The target is a DUF2489 domain-containing protein from Undibacterium: MNHEDYVQSVHGQIVKTAMAMQSGEMSYLLGARKLDALRHEASVKNDDEDFMVFVAIASDTDDFPLGTVREYWDKDALAKLQPEIDAAETWAREHSEHICAKLIRRFS

The starting binder is a 113-residue nanobody, numbered sequentially along its chain: DVQLVESGGGLVQPGGSLRLSCAASESNFSTIIWAWYRQGPGEQRELVAVITSFGKQYYADSVKGRFTISRDNAKNMVYLLMSNLRPEDTAVYYCNRLGRDPWGQGTQVTVSS

A model of the two together, with the target as the first chain:
Amino acid sequence: MNHEDYVQSVHGQIVKTAMAMQSGEMSYLLGARKLDALRHEASVKNDDEDFMVFVAIASDTDDFPLGTVREYWDKDALAKLQPEIDAAETWAREHSEHICAKLIRRFS
Amino acid sequence: DVQLVESGGGLVQPGGSLRLSCAASESNFSTIIWAWYRQGPGEQRELVAVITSFGKQYYADSVKGRFTISRDNAKNMVYLLMSNLRPEDTAVYYCNRLGRDPWGQGTQVTVSS
């Protein structure tokens, strides 16, 4: 795969991720981490303002066990932590849902 | 309802400094990610700086090393310390919750000899 094809595939992943966040298929917390990582592969400036909200969310919530790593955590510890994770999810959605539509338009 | 009041702008010569303030009447101020934006004449509003709930700071490349964002959660204040100002920094400056409505009136910064 040449560089141009790879970058276009990353643009597709950005769109797919943003759409999954809007539909509820992917959490805003996990989506923010993915969008933060994808910006490095998409020839996007480090200070790109459409990605900065996801960088900030990922940075502030990087301690939460999300996705498959949760399988390695103590279940009682997860249960005690889950209300904070749920609150952070609402918080992340409120800060970033308006940007998901922008990303879809920009990279489609 | 959120009210945002920016202040501290003014006319300054190149190389000068200003400190902008933002008073936010917001419950849960401490959990909000705050940002400064600016809008120059005939331009689109652009992100200048971000400060996370934990105080981590991010800056546009054009202002890195010259501007410092900070927050005071006890006073519900966000600040932007601007140093070594340039004519291209001339703009109306707004604090905001990362692009969410509402927006304040902003505060005018003019850098001119």

The site on the target is mostly helical. One stretch, from Glu49 to Asp60, mixes the nonpolar Met52, Val53, Val55, Ala56 and Ile57 with the polar Ser59, and is flanked by loops bearing Asp47, Asp62 and Asp63. Another supplies Trp91, Glu94, His95, His98 and Ile99. The nanobody's CDR2 lies along the first stretch, CDR1 meets Trp91 and His95, CDR3 reaches Val53 and His98, and the framework approaches Asp47 and Glu49. All structures and outcomes described here come from prediction, and none has been measured.

The first mutant, F54K in CDR2, outperforms the starting design by a wide margin in silico. The binder's Phe54 simply rests against the target's Asp60. Lysine keeps that contact and adds hydrogen bonds involving the backbones of both residues, while the binder's Val50 comes to touch the target's Met52. A flexible, positively charged side chain plausibly suits this acidic edge better than an aromatic ring does. This mutant becomes the current lead.

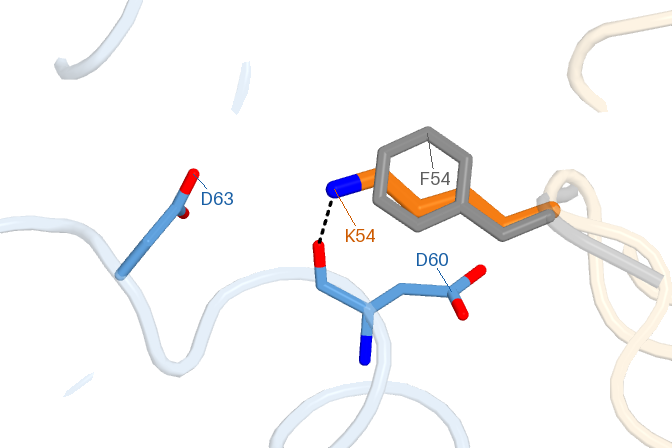
F54K beside the target's Asp60 and Asp63, with the old side chain in gray, the new one in orange and target residues in blue. Each close-up shows one of several predicted models, with close polar atoms joined by dashes; some don't hold up in repeat predictions, and the text doesn't count them.

With I33F in CDR1, the modelled interaction gets weaker. Ile33 sits against the target's Ala56, Trp91 and His95, and its backbone hydrogen-bonds to His95. Phenylalanine retains all of this and also reaches Ile57 and Asp60. More contact need not mean a better fit, and the ring may crowd the space between the helices.

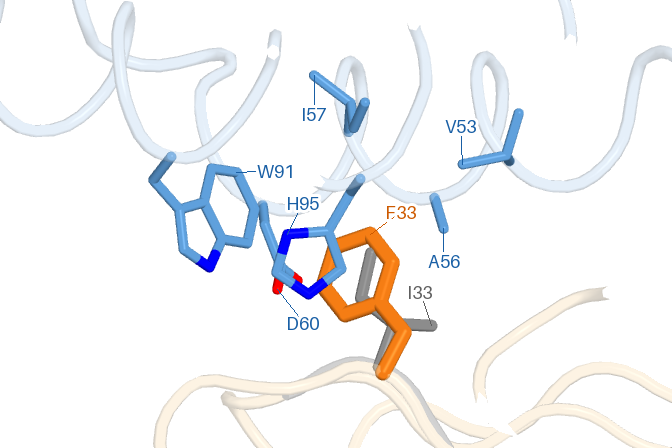
I33F among the target's Val53, Ala56, Ile57, Asp60, Trp91 and His95.

G99A in CDR3 leaves the ranking essentially unchanged. Glycine and alanine alike only graze the target's His98, so the added methyl group seems to have little to gain or disturb.

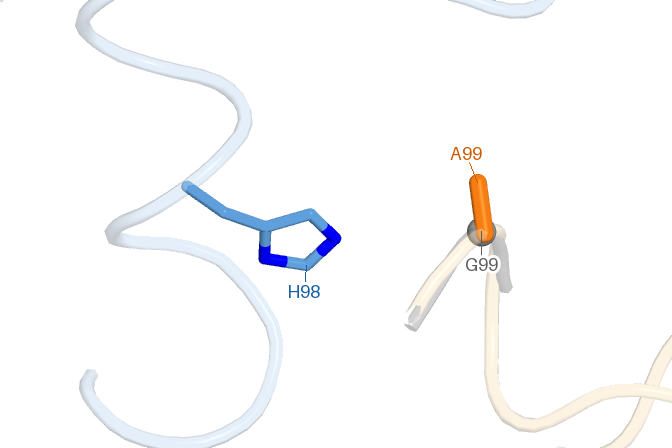
G99A near the target's His98.

The S53P mutant, back in CDR2, ranks higher. Ser53 hydrogen-bonds to the target's Asp60 through both side chain and backbone. Proline gives up those bonds and lies against Trp91 instead. Its ring is a natural partner for a flat indole and may also stiffen the loop, which together could repay the lost polar contacts. The current lead now carries F54K and S53P.

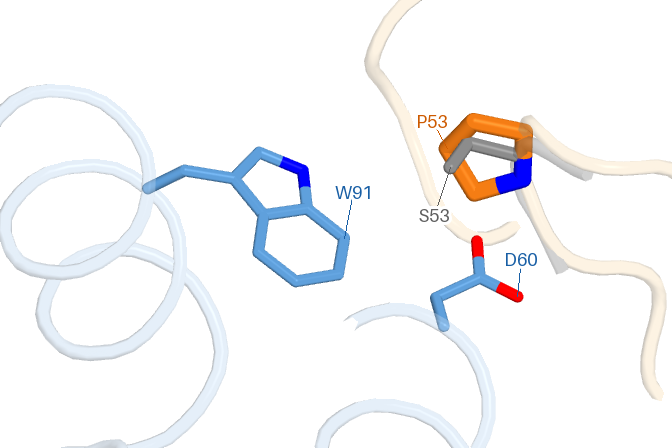
S53P with the target's Asp60 and Trp91.

K54A underperforms the current lead in silico. Alanine preserves the hydrogen bond from the binder's backbone to the target's Asp60, but loses the lysine's close contact with that residue and its bond to the Asp60 backbone. This suggests that lysine contributes something of its own, beyond replacing the original phenylalanine.

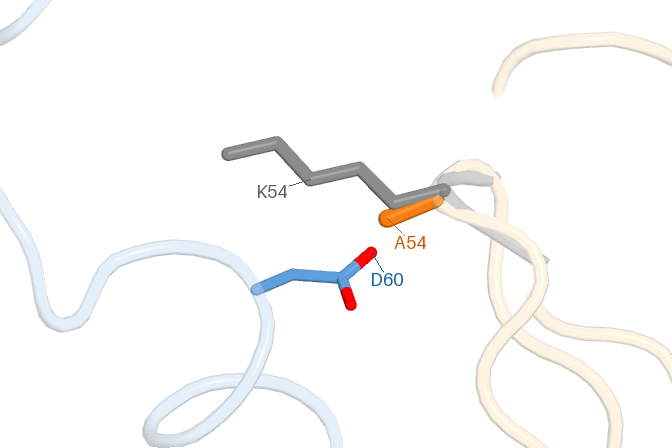
K54A next to the target's Asp60.

I33G makes the modelled interaction much weaker. Without a side chain, position 33 leaves the target's Ala56, only brushes Trp91 and His95, and loses its backbone bond to His95. The binder's Thr31 and Leu47 also lose backbone bonds, and its Arg100 comes away from the target's His98. New contacts, including a salt bridge from the binder's Lys54 to the target's Asp63, do not compensate. Ile33 appears to help seat the whole nanobody.

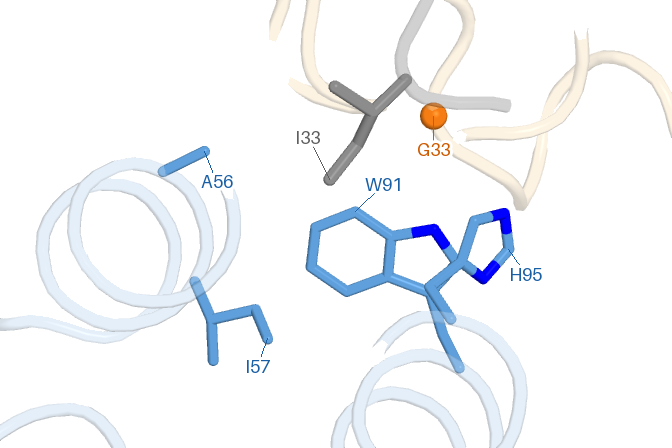
I33G facing the target's Ala56, Ile57, Trp91 and His95.

The CDR2 mutant T52I ranks far lower than the current lead. Thr52 touches the target's Ala56 and Asp60 and hydrogen-bonds to the latter. Isoleucine keeps the touching surfaces but has no hydroxyl for the bond, and the binder's Lys56 loses part of its hold on the target's Ser59. Either the extra bulk or the missing hydroxyl could be responsible.

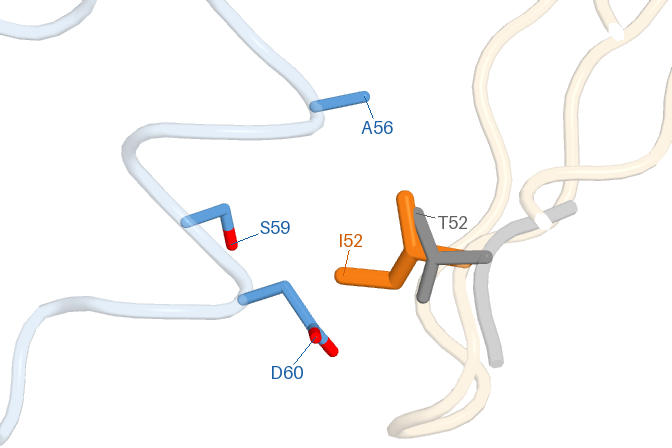
T52I with the target's Ala56, Ser59 and Asp60.

T52V also falls far behind in silico. Valine has nearly the shape of threonine, with a methyl in place of the hydroxyl, yet it suffers the same losses at the target's Asp60 and Ser59. Bulk alone is therefore an unlikely explanation. The hydroxyl probably matters because it gives the nearby carboxylate a partner.

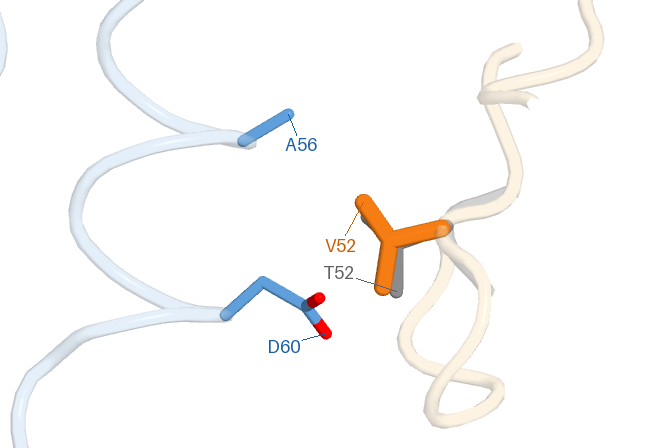
T52V against the target's Ala56 and Asp60.

K56R, further along CDR2, ranks about level with the current lead. Lys56 lies against the target's Ser59 and hydrogen-bonds to its side chain and backbone. Arginine does the same and adds a salt bridge to Asp62. That brings no evident benefit, perhaps because water competes for charges at the rim of an interface. Lysine stays.

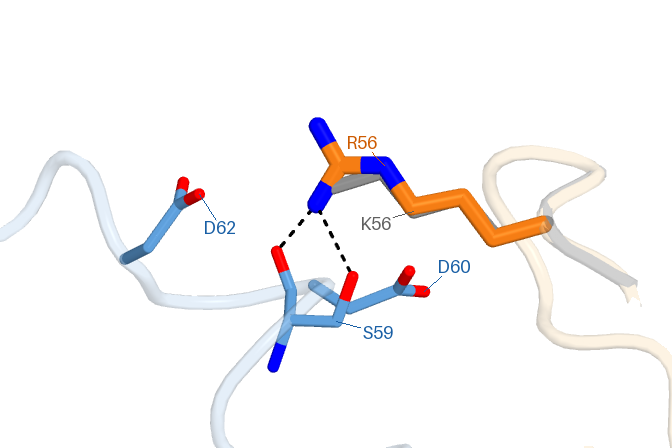
K56R alongside the target's Ser59, Asp60 and Asp62.

The I33T mutant underperforms severely in silico. The prediction finds no reliable placement for it, so there are no new contacts to compare with those of isoleucine. Threonine keeps the branched shape but is smaller and more polar, and presumably fills the space by the target's Ala56, Trp91 and His95 poorly.

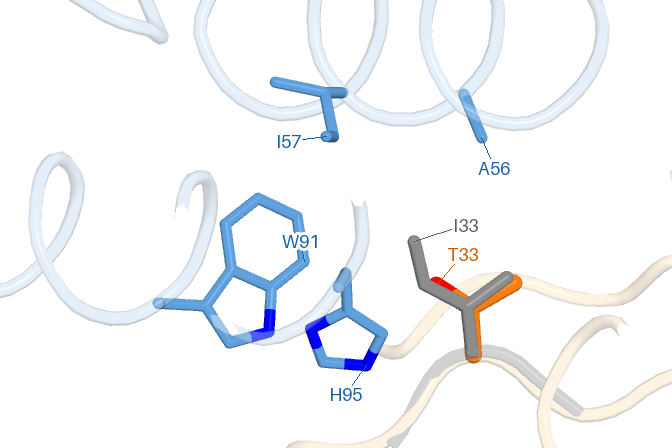
I33T laid onto the earlier design's pose, with the target's Ala56, Ile57, Trp91 and His95.

T31S in CDR1 makes no real difference to the modelled interaction. Both residues hydrogen-bond to the target's Trp91 through their backbone, which would explain why the threonine's methyl group is dispensable.

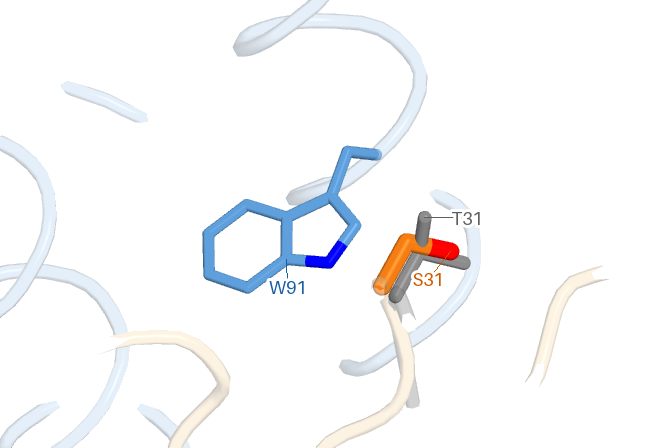
T31S beside the target's Trp91.

The ranking also holds steady with R100H in CDR3. Arg100 leans on the target's His98, and histidine takes over that contact. The arginine's length and full positive charge do not seem to be required.

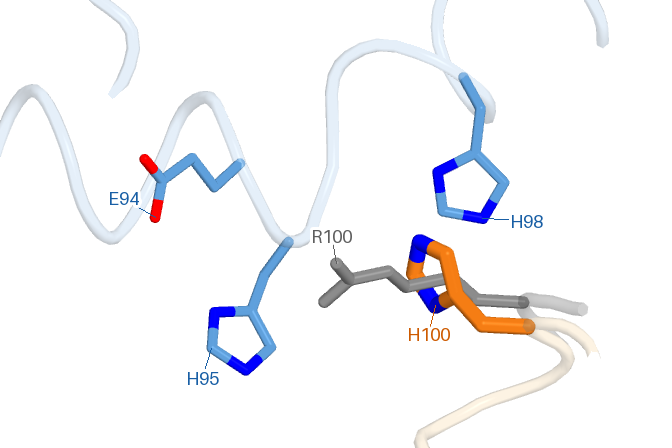
R100H near the target's Glu94, His95 and His98.

Y58D in CDR2 ranks lower. Tyr58 spreads across the target's Met52, Val55 and Ala56 while hydrogen-bonding to Ser59, and aspartate retains only the Met52 contact. A short, charged side chain cannot cover this nonpolar patch as the ring does, and its negative charge may be unwelcome on an already acidic surface.

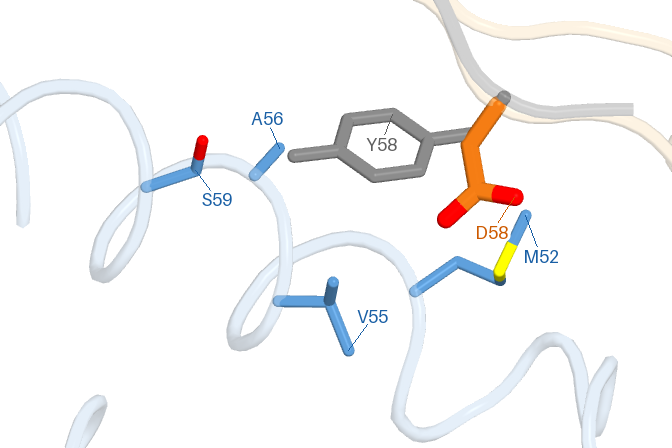
Y58D over the target's Met52, Val55, Ala56 and Ser59.

R100K performs on a par with the current lead in silico. Lysine maintains the contact with the target's His98 and adds a hydrogen bond to the backbone of Glu94, to no visible advantage. Position 100 looks tolerant, at least among these polar side chains.

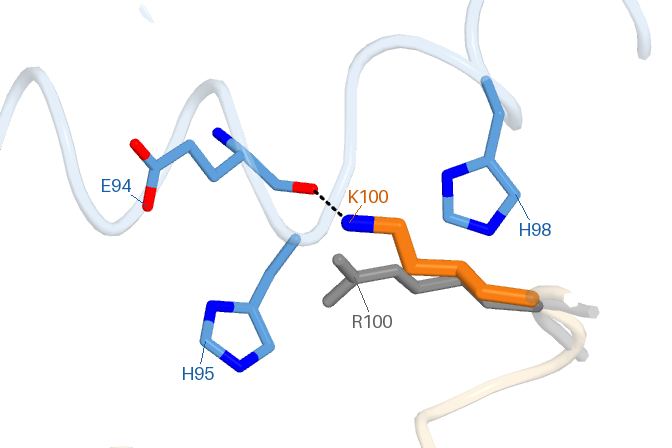
R100K with the target's Glu94, His95 and His98.

With L98N in CDR3, the modelled interaction stays about as strong. Leu98 touches the target's Val53. Asparagine does too, and it gains a hydrogen bond to the backbone of His95 and another from its own backbone to the target's His98. These bonds may only offset the cost of drawing a polar amide out of water. None of these level mutants is carried forward.

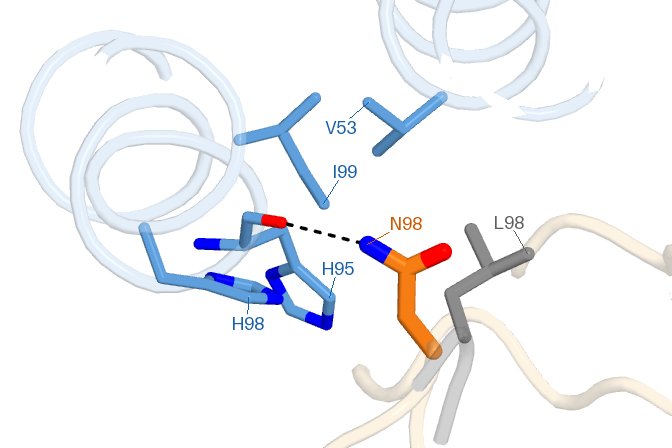
L98N among the target's Val53, His95, His98 and Ile99.

L98I outperforms the current lead in silico. Isoleucine keeps the contact with the target's Val53 and makes a backbone hydrogen bond to the target's His98. The asparagine mutant has that bond too without ranking higher, so the contacts do not fully explain the gain. A nonpolar side chain that branches closer to the backbone may simply fit better. L98I joins F54K and S53P in the current lead.

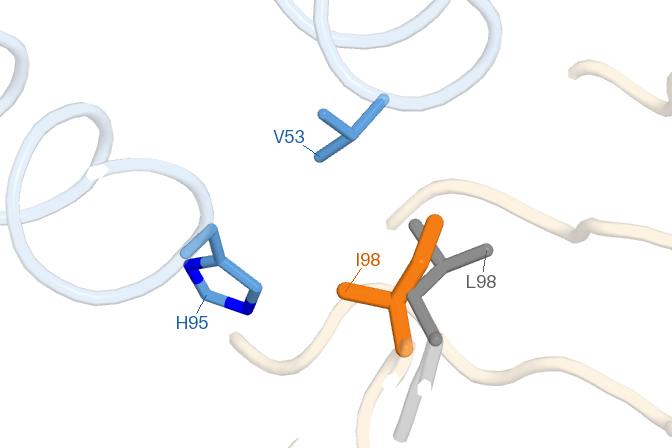
L98I beside the target's Val53 and His95.

T52R ranks far lower, and the complex can no longer be modelled with confidence. Arginine might seem a good partner for the target's Asp60, but it is much longer than threonine. It probably cannot fit where the small residue nestles against Ala56 and bonds to Asp60.

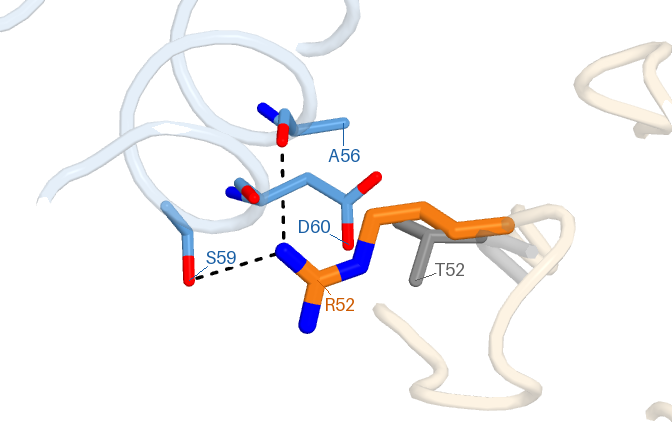
T52R near the target's Ala56, Ser59 and Asp60.

T52Y likewise underperforms heavily in silico and yields no dependable binding geometry. Tyrosine has a hydroxyl, but carries it at the far end of a large ring. Taken together, the changes at position 52 suggest a need for both small size and a hydrogen-bonding group close to the backbone.

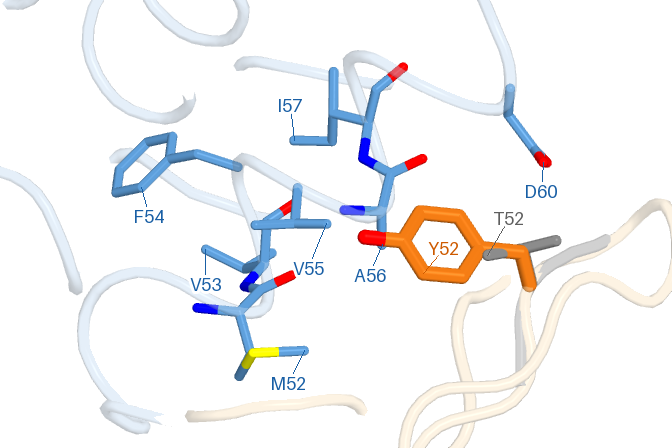
T52Y laid onto the earlier design's pose, with the target's Met52, Val53, Phe54, Val55, Ala56, Ile57 and Asp60.

The best design overall combines S53P, F54K and L98I. It ranks far above the starting nanobody, and its interface is predicted with confidence.

Its sequence is: DVQLVESGGGLVQPGGSLRLSCAASESNFSTIIWAWYRQGPGEQRELVAVITPKGKQYYADSVKGRFTISRDNAKNMVYLLMSNLRPEDTAVYYCNRIGRDPWGQGTQVTVSS

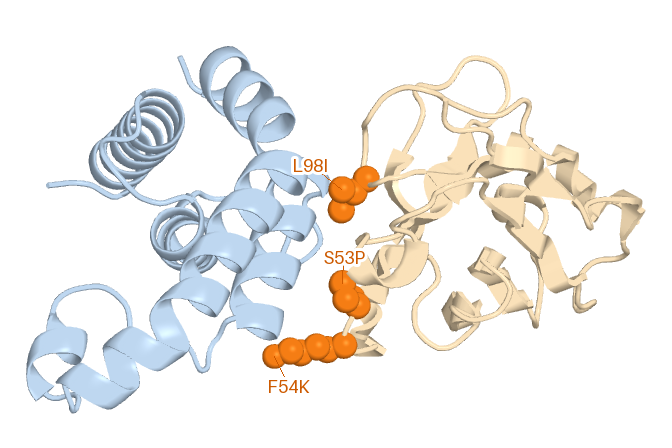
The final complex, with the target in pale blue, the binder in pale orange and the side chains that differ from the start as orange spheres.

On this target, the predictions favor a binder anchored by closely fitted residues at positions 33 and 52. Position 33 does best with isoleucine, a medium-sized nonpolar side chain against the target's Trp91 and His95. Position 52 does best with threonine, whose hydroxyl meets the target's Asp60. Around these anchors, the models prefer proline at 53 against Trp91, lysine at 54 by Asp60, tyrosine at 58 across Met52, Val55 and Ala56, and isoleucine at 98 against Val53. There is more freedom at the binder's positions 31, 56, 99 and 100, where the modest changes tried make little difference.

The predictions argue against shrinking, enlarging or adding polarity to the binder's residue 33, and against a purely nonpolar or bulky side chain at 52. They also disfavor phenylalanine or alanine at 54 and aspartate at 58. An added hydrogen bond or salt bridge is no guarantee of stronger predicted binding here, where the fit of each side chain to its own patch appears to count for more.